Variants of an antibody Fv against ParE

The target was the plasmid stabilization system protein ParE from Acidobacteriota.

Target sequence: MRIVWTESAADDLASIVEHISEDSVEAARSVARAIFAGVLNLRQMPHVGRKRSADNSRELVFAPWPYVVLYEVSGDRIYVKAIRHTSRDWSR

Starting Fv, numbered sequentially along each chain: VH: QVQLVQSGAEVKKPGSSVKVSCKASGYIFTLHNLHWVRQAPGQGLEWIGVIIPIIDEVAYNQKFKGRATITADKSTSTAYMELSSLRSEDTAVYYCARGSSRKYSRVSLMDVWGQGTLVTVSS VL: QIQLTQSPSSLSASVGDRVTITCSASSSVSDVYWYQQKPGKAPKAWIYKTSNLVSGVPSRFSGSGSGTDYTLTISSLQPEDFATYYCQQYYDPLWTFGGGTKVEIK

Predicted complex (target, then binder):
């Protein structure tokens, strides 16, 4: 399985990291590493995320961090589509 | 005062390798992608690849896969591009360029460029 | 595998002329980005997300387009606008540049 980062998802992560780094660069690195570690784990466990709808999209949760990764499995690829902050949308 | 300062010009023989350095200053190195782009004399810009330091990932233009190696040393905020099996058509100016912040477009725009490193491959 | 074709490859124009440079993509893209390069110098970021000027870029420059067809326009060419202009796009995982348009002042 190969991980493919869409431009939108890469921009989401960069925005999150930049926002957190205003207070702490080390906190920003910790969040980024947690997200990437969870995303890389999808290569071994592509269906671990909660299925959102019939459109093949899934959510990977990163407790205790308030973020979810939206992804889709298609063929031998895993498309990382977006990263959302759970506090902006309490209806996860 | 964001700066990218590259290593000096090199003259190389065909079949050898070159390693160009790019030292970043004035920003947090891991928060921005760093690209390598080359320009042969009188020619256009050609993207070689990118390092994404926050996740320790590298992506390459397929044309350069197997010959180009992009690395970084986070402790010195320095990126490197090594090109092996040099040929005369590899004669070019090699640039490093930083991916922009969210002020513009973070992954698409290269907002700061190094001064360039001339690599001449001749027998 | 998106290719960007710029036209013309070069042009000569007089100070005060309106200049238009085109960038055509082989398939639809979301945005293009533009760079200005003067001889012997590194490229400079010029226009981002199709139509937005990078800080410090003169207002005589503009960008427009959508889908496969994009333009950079200089409303009244100045001597300092002599340069080569490159368009660029991102298609995951690839960054690609157009072939460039050299603008010469007569």
């Amino acid at each position: 399985m190969r991980i493919v980062w869409t431009e939108s998802a890469a921009d989401d992560l960069a925005s999150i990291v930049e926002h957190i780094s205003e207070d702490s660069v080390e906190a920003a690195r910790s969040v980024a590493r947690a997200i990437f570690a969870g995303v890389l784990n999808l290569r071994q466990m592509p269906h671990v995320g909660r299925k959102r709808s019939a459109d093949n999209s899934r959510e990977l949760v990163f407790a205790p961090w308030p973020y979810v990764v939206l992804y889709e499995v298609s063929g031998d690829r895993i498309y990382v589509k977006a990263i959302r902050h759970t506090s902006r949308d309490w209806s996860r | 005062q964001v700066q990218l300062v590259q290593s000096g010009a090199e003259v190389k023989k065909p079949g050898s390798s070159v390693k160009v350095s790019c030292k970043a200053s004035g920003y947090i190195f891991t928060l921005h992608n760093l690209h390598w782009v080359r320009q042969a004399p009188g020619q256009g810009l050609e993207w070689i690849g990118v390092i994404i330091p926050i996740i320790d990932e590298v992506a390459y233009n397929q044309k350069f896969k197997g010959r180009a190696t992009i690395t970084a040393d986070k402790s010195t905020s320095t990126a490197y591009m090594e090109l092996s099996s040099l040929r005369s058509e590899d004669t070019a100016v090699y640039y490093c360029a930083r991916g922009s912040s969210r002020k513009y477009s973070r992954v698409s725009l290269m907002d700061v460029w190094g001064q360039g490193t001339l690599v001449t491959v001749s027998s | 595998q998106i290719q960007l074709t710029q036209s013309p490859s070069s042009l000569s124009a007089s100070v005060g002329d309106r200049v238009t440079i085109t960038c055509s993509a082989s398939s639809s893209v979301s945005d293009v980005y533009w760079y200005q390069q003067k001889p012997g110098k590194a490229p400079k970021a010029w226009i981002y997300k199709t139509s937005n000027l990078v800080s410090g870029v003169p207002s005589r420059f503009s960008g427009s387009g959508s889908g496969t067809d994009y333009t950079l326009t200089i409303s009244s060419l100045q001597p300092e606008d002599f340069a080569t202009y490159y368009c660029q796009q991102y298609y995951d995982p690839l960054w690609t540049f157009g072939g460039g348009t050299k603008v010469e002042i007569k």

All structures and effects on binding described here were computed, and none was measured experimentally.

In round 1, the predicted affinity of the light Y33S variant came out behind that of the starting design, which remained the parent. This CDR-L1 tyrosine had only grazed target E7, yet with serine the complex could not be modelled reliably. So slight a contact did not readily explain the loss.

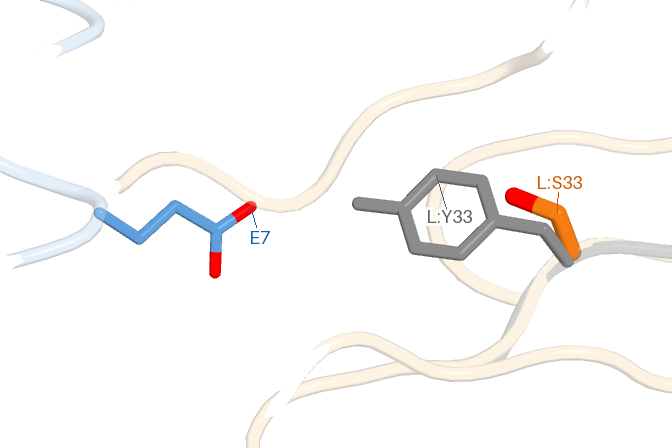
Light Y33S overlaid on the parent's pose near target E7, with the old side chain in gray, the new in orange and the target in blue. Only one of the repeated predictions is pictured each time, with dashes for its possible hydrogen bonds; the discussion ignores those that don't recur across predictions.

In round 2, light P93Y appeared to help predicted binding greatly, and the variant became the parent. The CDR-L3 proline had made no consistent contact, whereas tyrosine lay against target W5 and A10. Elsewhere, heavy P53 gained a backbone hydrogen bond and heavy D56 a salt bridge, both to target R29, and light S30 bonded to target E7. The ring probably covered a nonpolar patch and helped seat both chains.

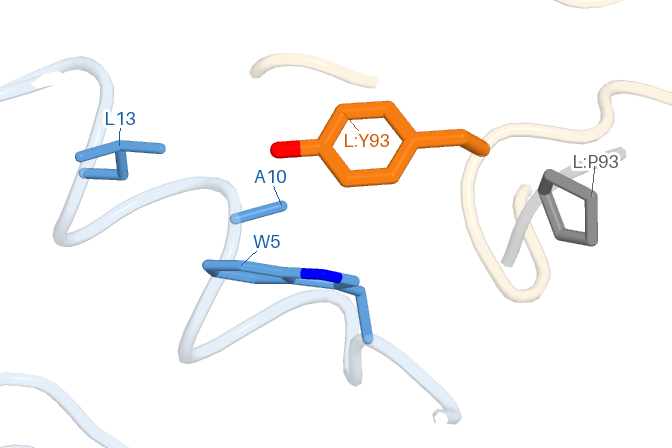
Light P93Y with target W5, A10 and L13, the earlier binder overlaid on the new pose.

Round 3 combined heavy I54Q, light Y91M and light D92W, under which interaction was predicted to be strongly disfavoured. In the parent, heavy I54 of CDR-H2 rested on target V17, R29 and A32. Both CDR-L3 residues contacted target V4, and light D92 also hydrogen-bonded to the backbone of target W5. The variant had no dependable placement, and the loss could not be assigned to any one edit.

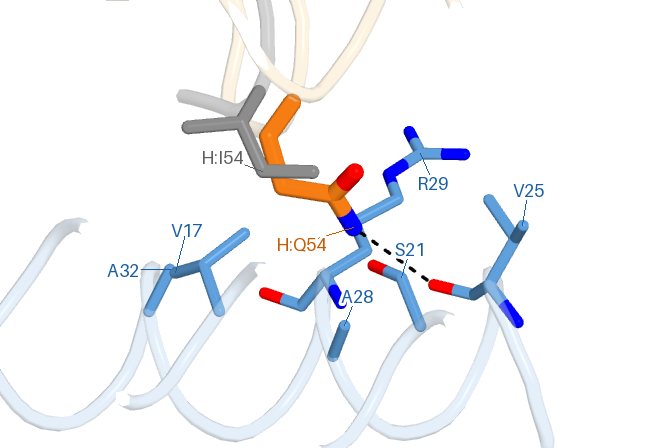
Heavy I54Q with target V17, S21, V25, A28, R29 and A32.

In round 4, modelled binding with light Y90F held, and the parent was kept. The CDR-L3 phenylalanine lost the tyrosine's hydrogen bond to the backbone of target W5, but stayed against target E7 and also reached A10. Either the hydroxyl contributed little or the added packing made up for it.

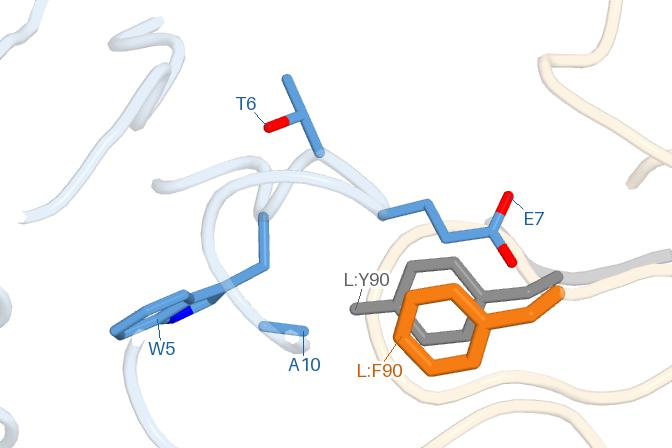
Light Y90F with target W5, T6, E7 and A10.

The light D92L variant of round 5 was expected to bind far more weakly than the parent. Aspartate had sat against target V4 and hydrogen-bonded to the backbone of target W5, while leucine gave no trustworthy complex. Although similar in size, leucine has no polar side-chain atoms, which the backbone of this target strand probably needed.

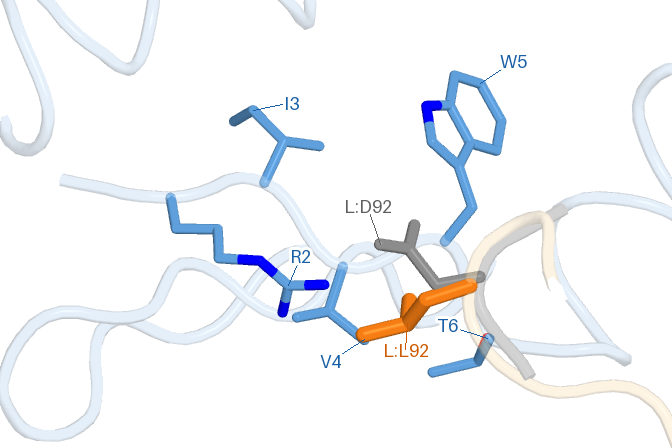
Light D92L overlaid on the parent's pose beside target R2 through T6.

In round 6, the computed affinity of heavy I55Y fell far behind the parent's. The CDR-H2 isoleucine had nestled against target A32, R33 and F36. Tyrosine kept A32 and F36 but exchanged R33 for L13, and light Y93 lost contact with target A10. The larger side chain may have fitted poorly against the helix and disturbed packing further away.

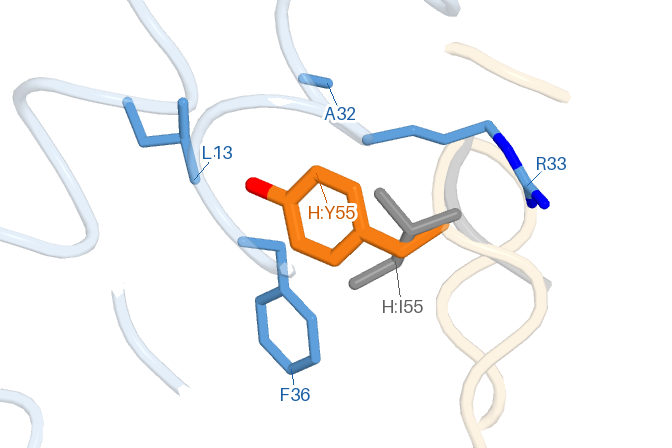
Heavy I55Y with target L13, A32, R33 and F36.

In round 7, heavy R106K seemed to hurt predicted binding severely. The CDR-H3 arginine had only brushed target D11, but the lysine variant could not be placed with confidence. The edit preserved the positive charge, and the contacts did not explain so large an effect.

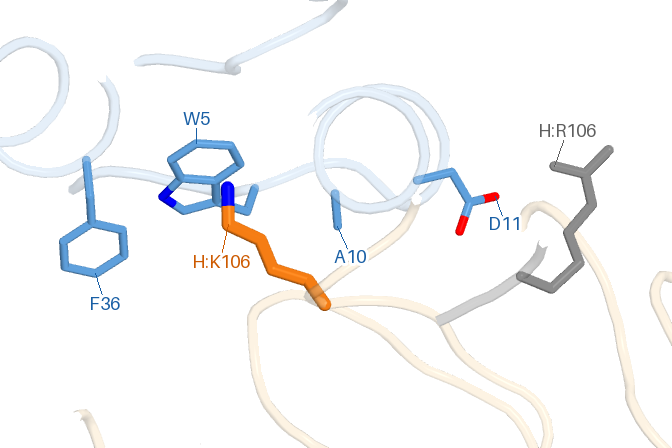
Heavy R106K overlaid on the parent's pose with target W5, A10, D11 and F36.

Under light D31H, in round 8, the computed interaction was essentially unaffected, and the edit was not kept. Histidine removed a negative charge in CDR-L1 that lay close to target E7, and made marginal contact with that glutamate. Light S30 lost its hydrogen bond to the same residue, perhaps offsetting any relief of repulsion.

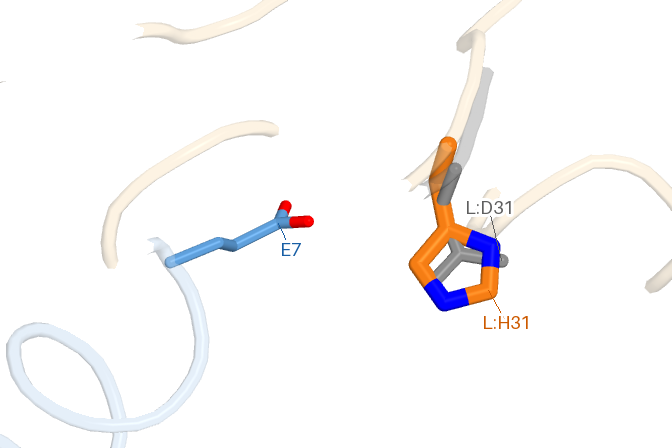
Light D31H with target E7.

In round 9, predicted binding with light D31G, Y33D and Y91K worsened sharply. None of the new residues kept a stable contact. In the parent, light Y33 had both packed against and hydrogen-bonded to target E7, and light Y91 had covered target V4. Hydrogen bonds from heavy S108 to target E7 and from light Y90 to target W5 also disappeared, as did light Y93's contact with target A10. Removing one acid near the glutamate while adding another may have been unhelpful, but the edits were not separated.

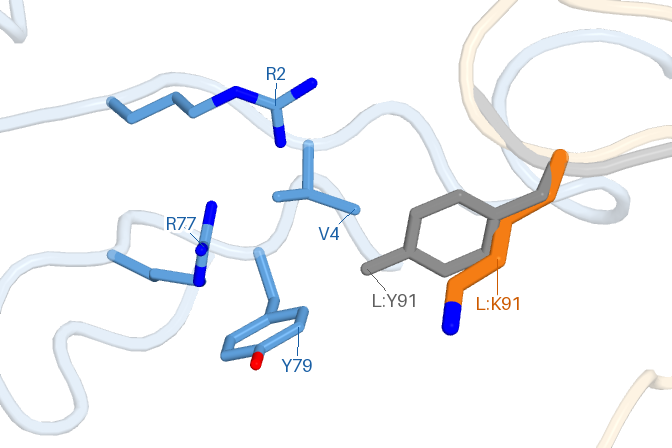
Light Y91K with target R2, V4, R77 and Y79.

The heavy R106S variant of round 10 was expected to bind more tightly, and it became the parent. Arginine had skimmed target D11, and serine made similarly faint contact with target E7 and D11, so no new bond explained the gain. Given the lysine result, a short side chain may simply have been easier to accommodate in CDR-H3 than a long, flexible one.

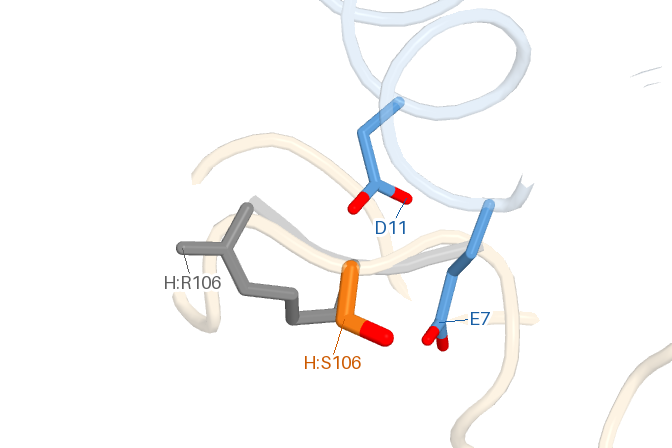
Heavy R106S with target E7 and D11.

In round 11, the modelled affinity of heavy S108D came out far behind the parent's. The CDR-H3 serine had hydrogen-bonded to target E7, and the variant yielded no reliable binding geometry. Aspartate probably replaced a hydrogen-bond donor with a charge that repelled the glutamate.

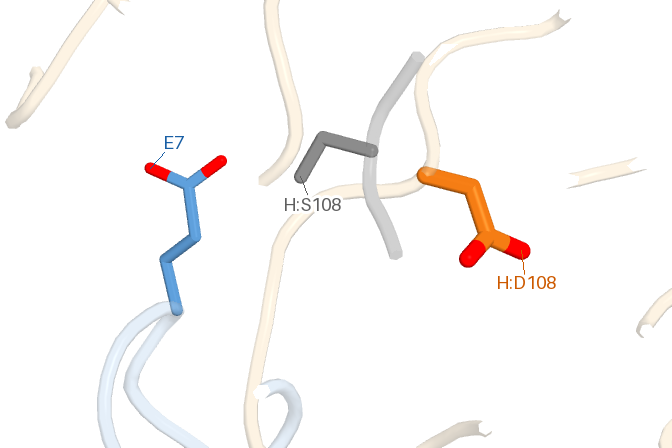
Heavy S108D overlaid on the parent's pose near target E7.

In round 12, heavy I55N appeared to do great harm to predicted binding. The Fv adopted a different pose, in which asparagine contacted target W5 and bonded to its backbone, in place of isoleucine's packing on target A32, R33 and F36. A small polar residue apparently could not hold that largely nonpolar site.

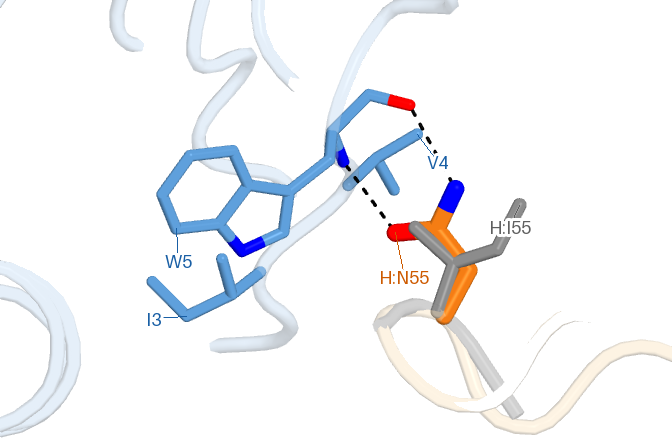
Heavy I55N with target I3, V4 and W5, the parent overlaid on the new pose.

Under heavy I55F, in round 13, the modelled interaction was strongly disfavoured. Like tyrosine, phenylalanine contacted target L13, A32 and F36 and gave up R33. New packing of heavy R102 on target S15 did not compensate. The two aromatic results suggested that the difficulty lay in the ring's size or shape rather than in tyrosine's hydroxyl.

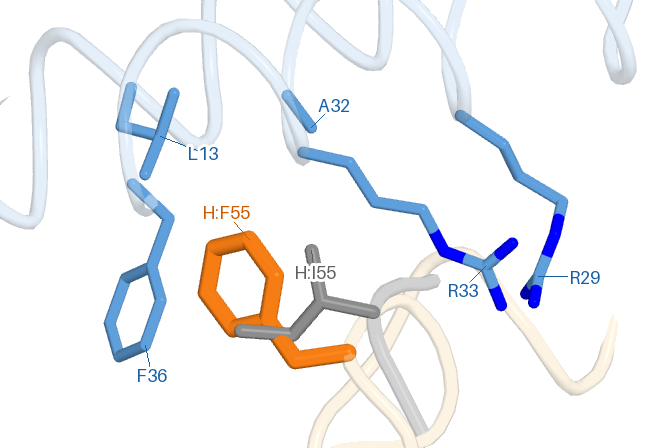
Heavy I55F with target L13, R29, A32, R33 and F36.

In round 14, computed binding with heavy I55R, light S30R and light Y93M worsened greatly. No credible complex emerged to replace the parent's contacts: heavy I55 on the target helix, light S30 bonded to target E7, and light Y93 on target W5 and A10. An arginine near target R29 and R33 could have been repelled, although its share of the loss was not isolated.

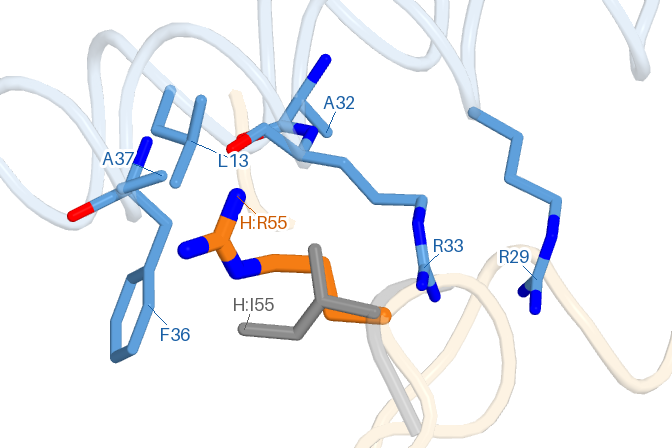
Heavy I55R overlaid on the parent's pose with target L13, R29, A32, R33, F36 and A37.

Round 15 joined heavy L31V, light D31N and light D92N in a variant expected to bind more tightly, and all three were carried into the new parent. In CDR-H1, valine packed against target E18, where leucine had met target S21. Light N31 replaced a like-charge approach to target E7 with a hydrogen bond. Light N92 gave up a salt bridge to target R2, kept the contacts with target V4 and W5, and added a bond to the backbone of target I3.

Elsewhere, heavy I54 reached target A28, heavy S101 bonded to the backbone of target A14 and heavy R102 met target S15, while heavy P53 lost its bond to target R29. Unlike aspartate, asparagine can donate side-chain hydrogen bonds, which plausibly suited both the glutamate and the strand, but no single edit could be credited.

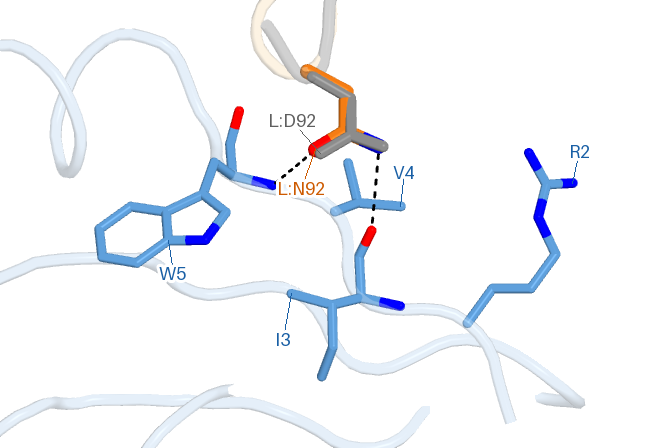
Light D92N with target R2, I3, V4 and W5.

In round 16, the predicted affinity of heavy S101N came out about even with the parent's, and serine was retained. The CDR-H3 asparagine kept a hydrogen bond to target E18 and traded the backbone bond to target A14 for packing on both residues, while heavy V107 lost its packing on target D11. These changes seemed to cancel.

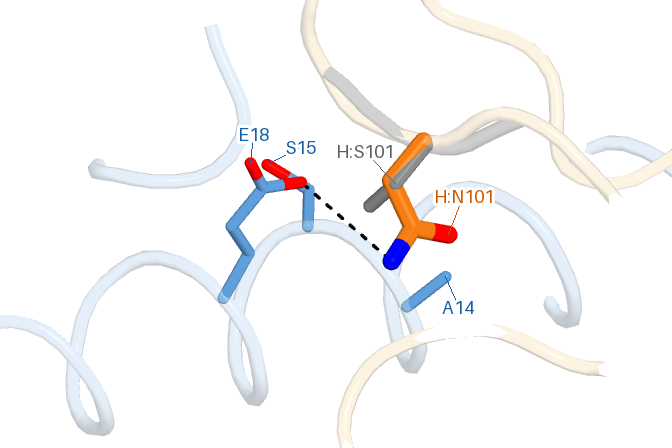
Heavy S101N with target A14, S15 and E18.

In round 17, light S30G seemed neutral for predicted binding and was not adopted. Glycine lost the CDR-L1 serine's hydrogen bond to target E7 and made no lasting contact. That bond was probably dispensable because light N31, light Y33 and heavy S108 also engaged the glutamate.

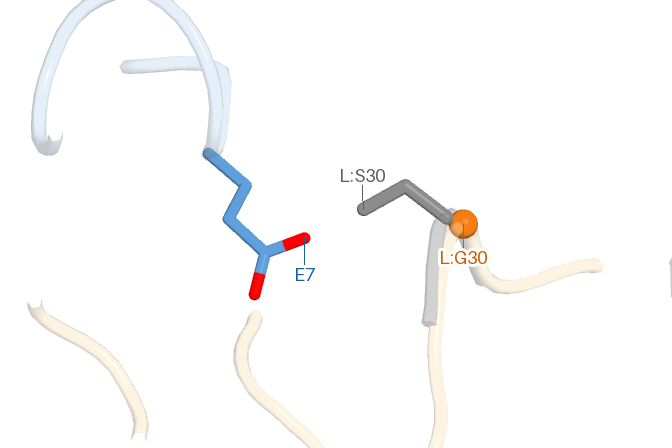
Light S30G with target E7.

Under light Y91W, in round 18, interaction was predicted to be little affected, and the parent stood. The CDR-L3 tryptophan preserved the tyrosine's packing on target V4 and extended to target R2. Either ring apparently covered the valine adequately.

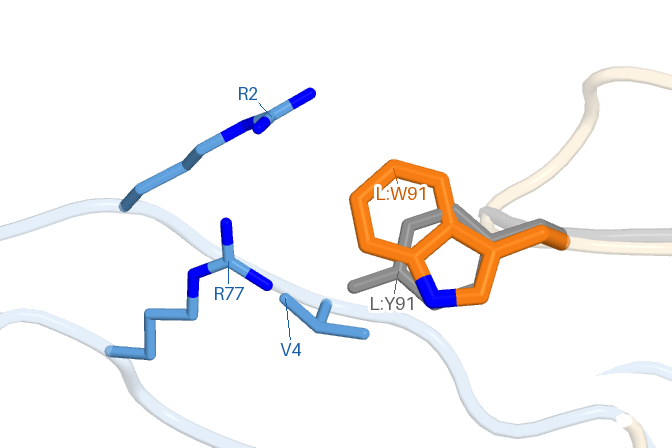
Light Y91W with target R2, V4 and R77.

The best design overall was that of round 15, carrying heavy L31V and R106S and light D31N, D92N and P93Y. It was predicted to bind far better than the starting design, with a confidently modelled interface.

Final Fv: VH: QVQLVQSGAEVKKPGSSVKVSCKASGYIFTVHNLHWVRQAPGQGLEWIGVIIPIIDEVAYNQKFKGRATITADKSTSTAYMELSSLRSEDTAVYYCARGSSRKYSSVSLMDVWGQGTLVTVSS VL: QIQLTQSPSSLSASVGDRVTITCSASSSVSNVYWYQQKPGKAPKAWIYKTSNLVSGVPSRFSGSGSGTDYTLTISSLQPEDFATYYCQQYYNYLWTFGGGTKVEIK

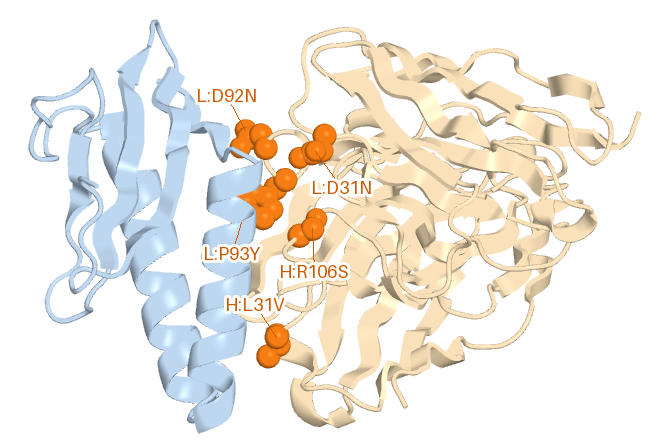
The final complex, with the target in pale blue, the Fv in pale orange and side chains that differ from the start as orange spheres.

Taken together, the predictions favoured a binder that engaged both the target's N-terminal strand and its helices. On the strand side, they favoured tyrosine at light 93 against target W5 and A10, aromatic rings at light 90 and 91, and a small polar residue at light 92 to bond with the target backbone. Target E7 was best surrounded by neutral hydrogen-bond donors, notably light Y33 and heavy S108, with light N31 supported only in combination and light S30 dispensable. On the helices, the preferred design placed branched aliphatic residues at heavy 54 and 55, with the clearest evidence for isoleucine at 55, and a short serine at heavy 106. Salt bridges from heavy D56 to target R29 and R33, heavy R102 to target E22 and light K49 to target D11 were modelled but never varied. The predictions argued against aromatic or polar replacements at heavy 55, hydrophobic ones at light 92, lysine at heavy 106 and new negative charge beside target E7.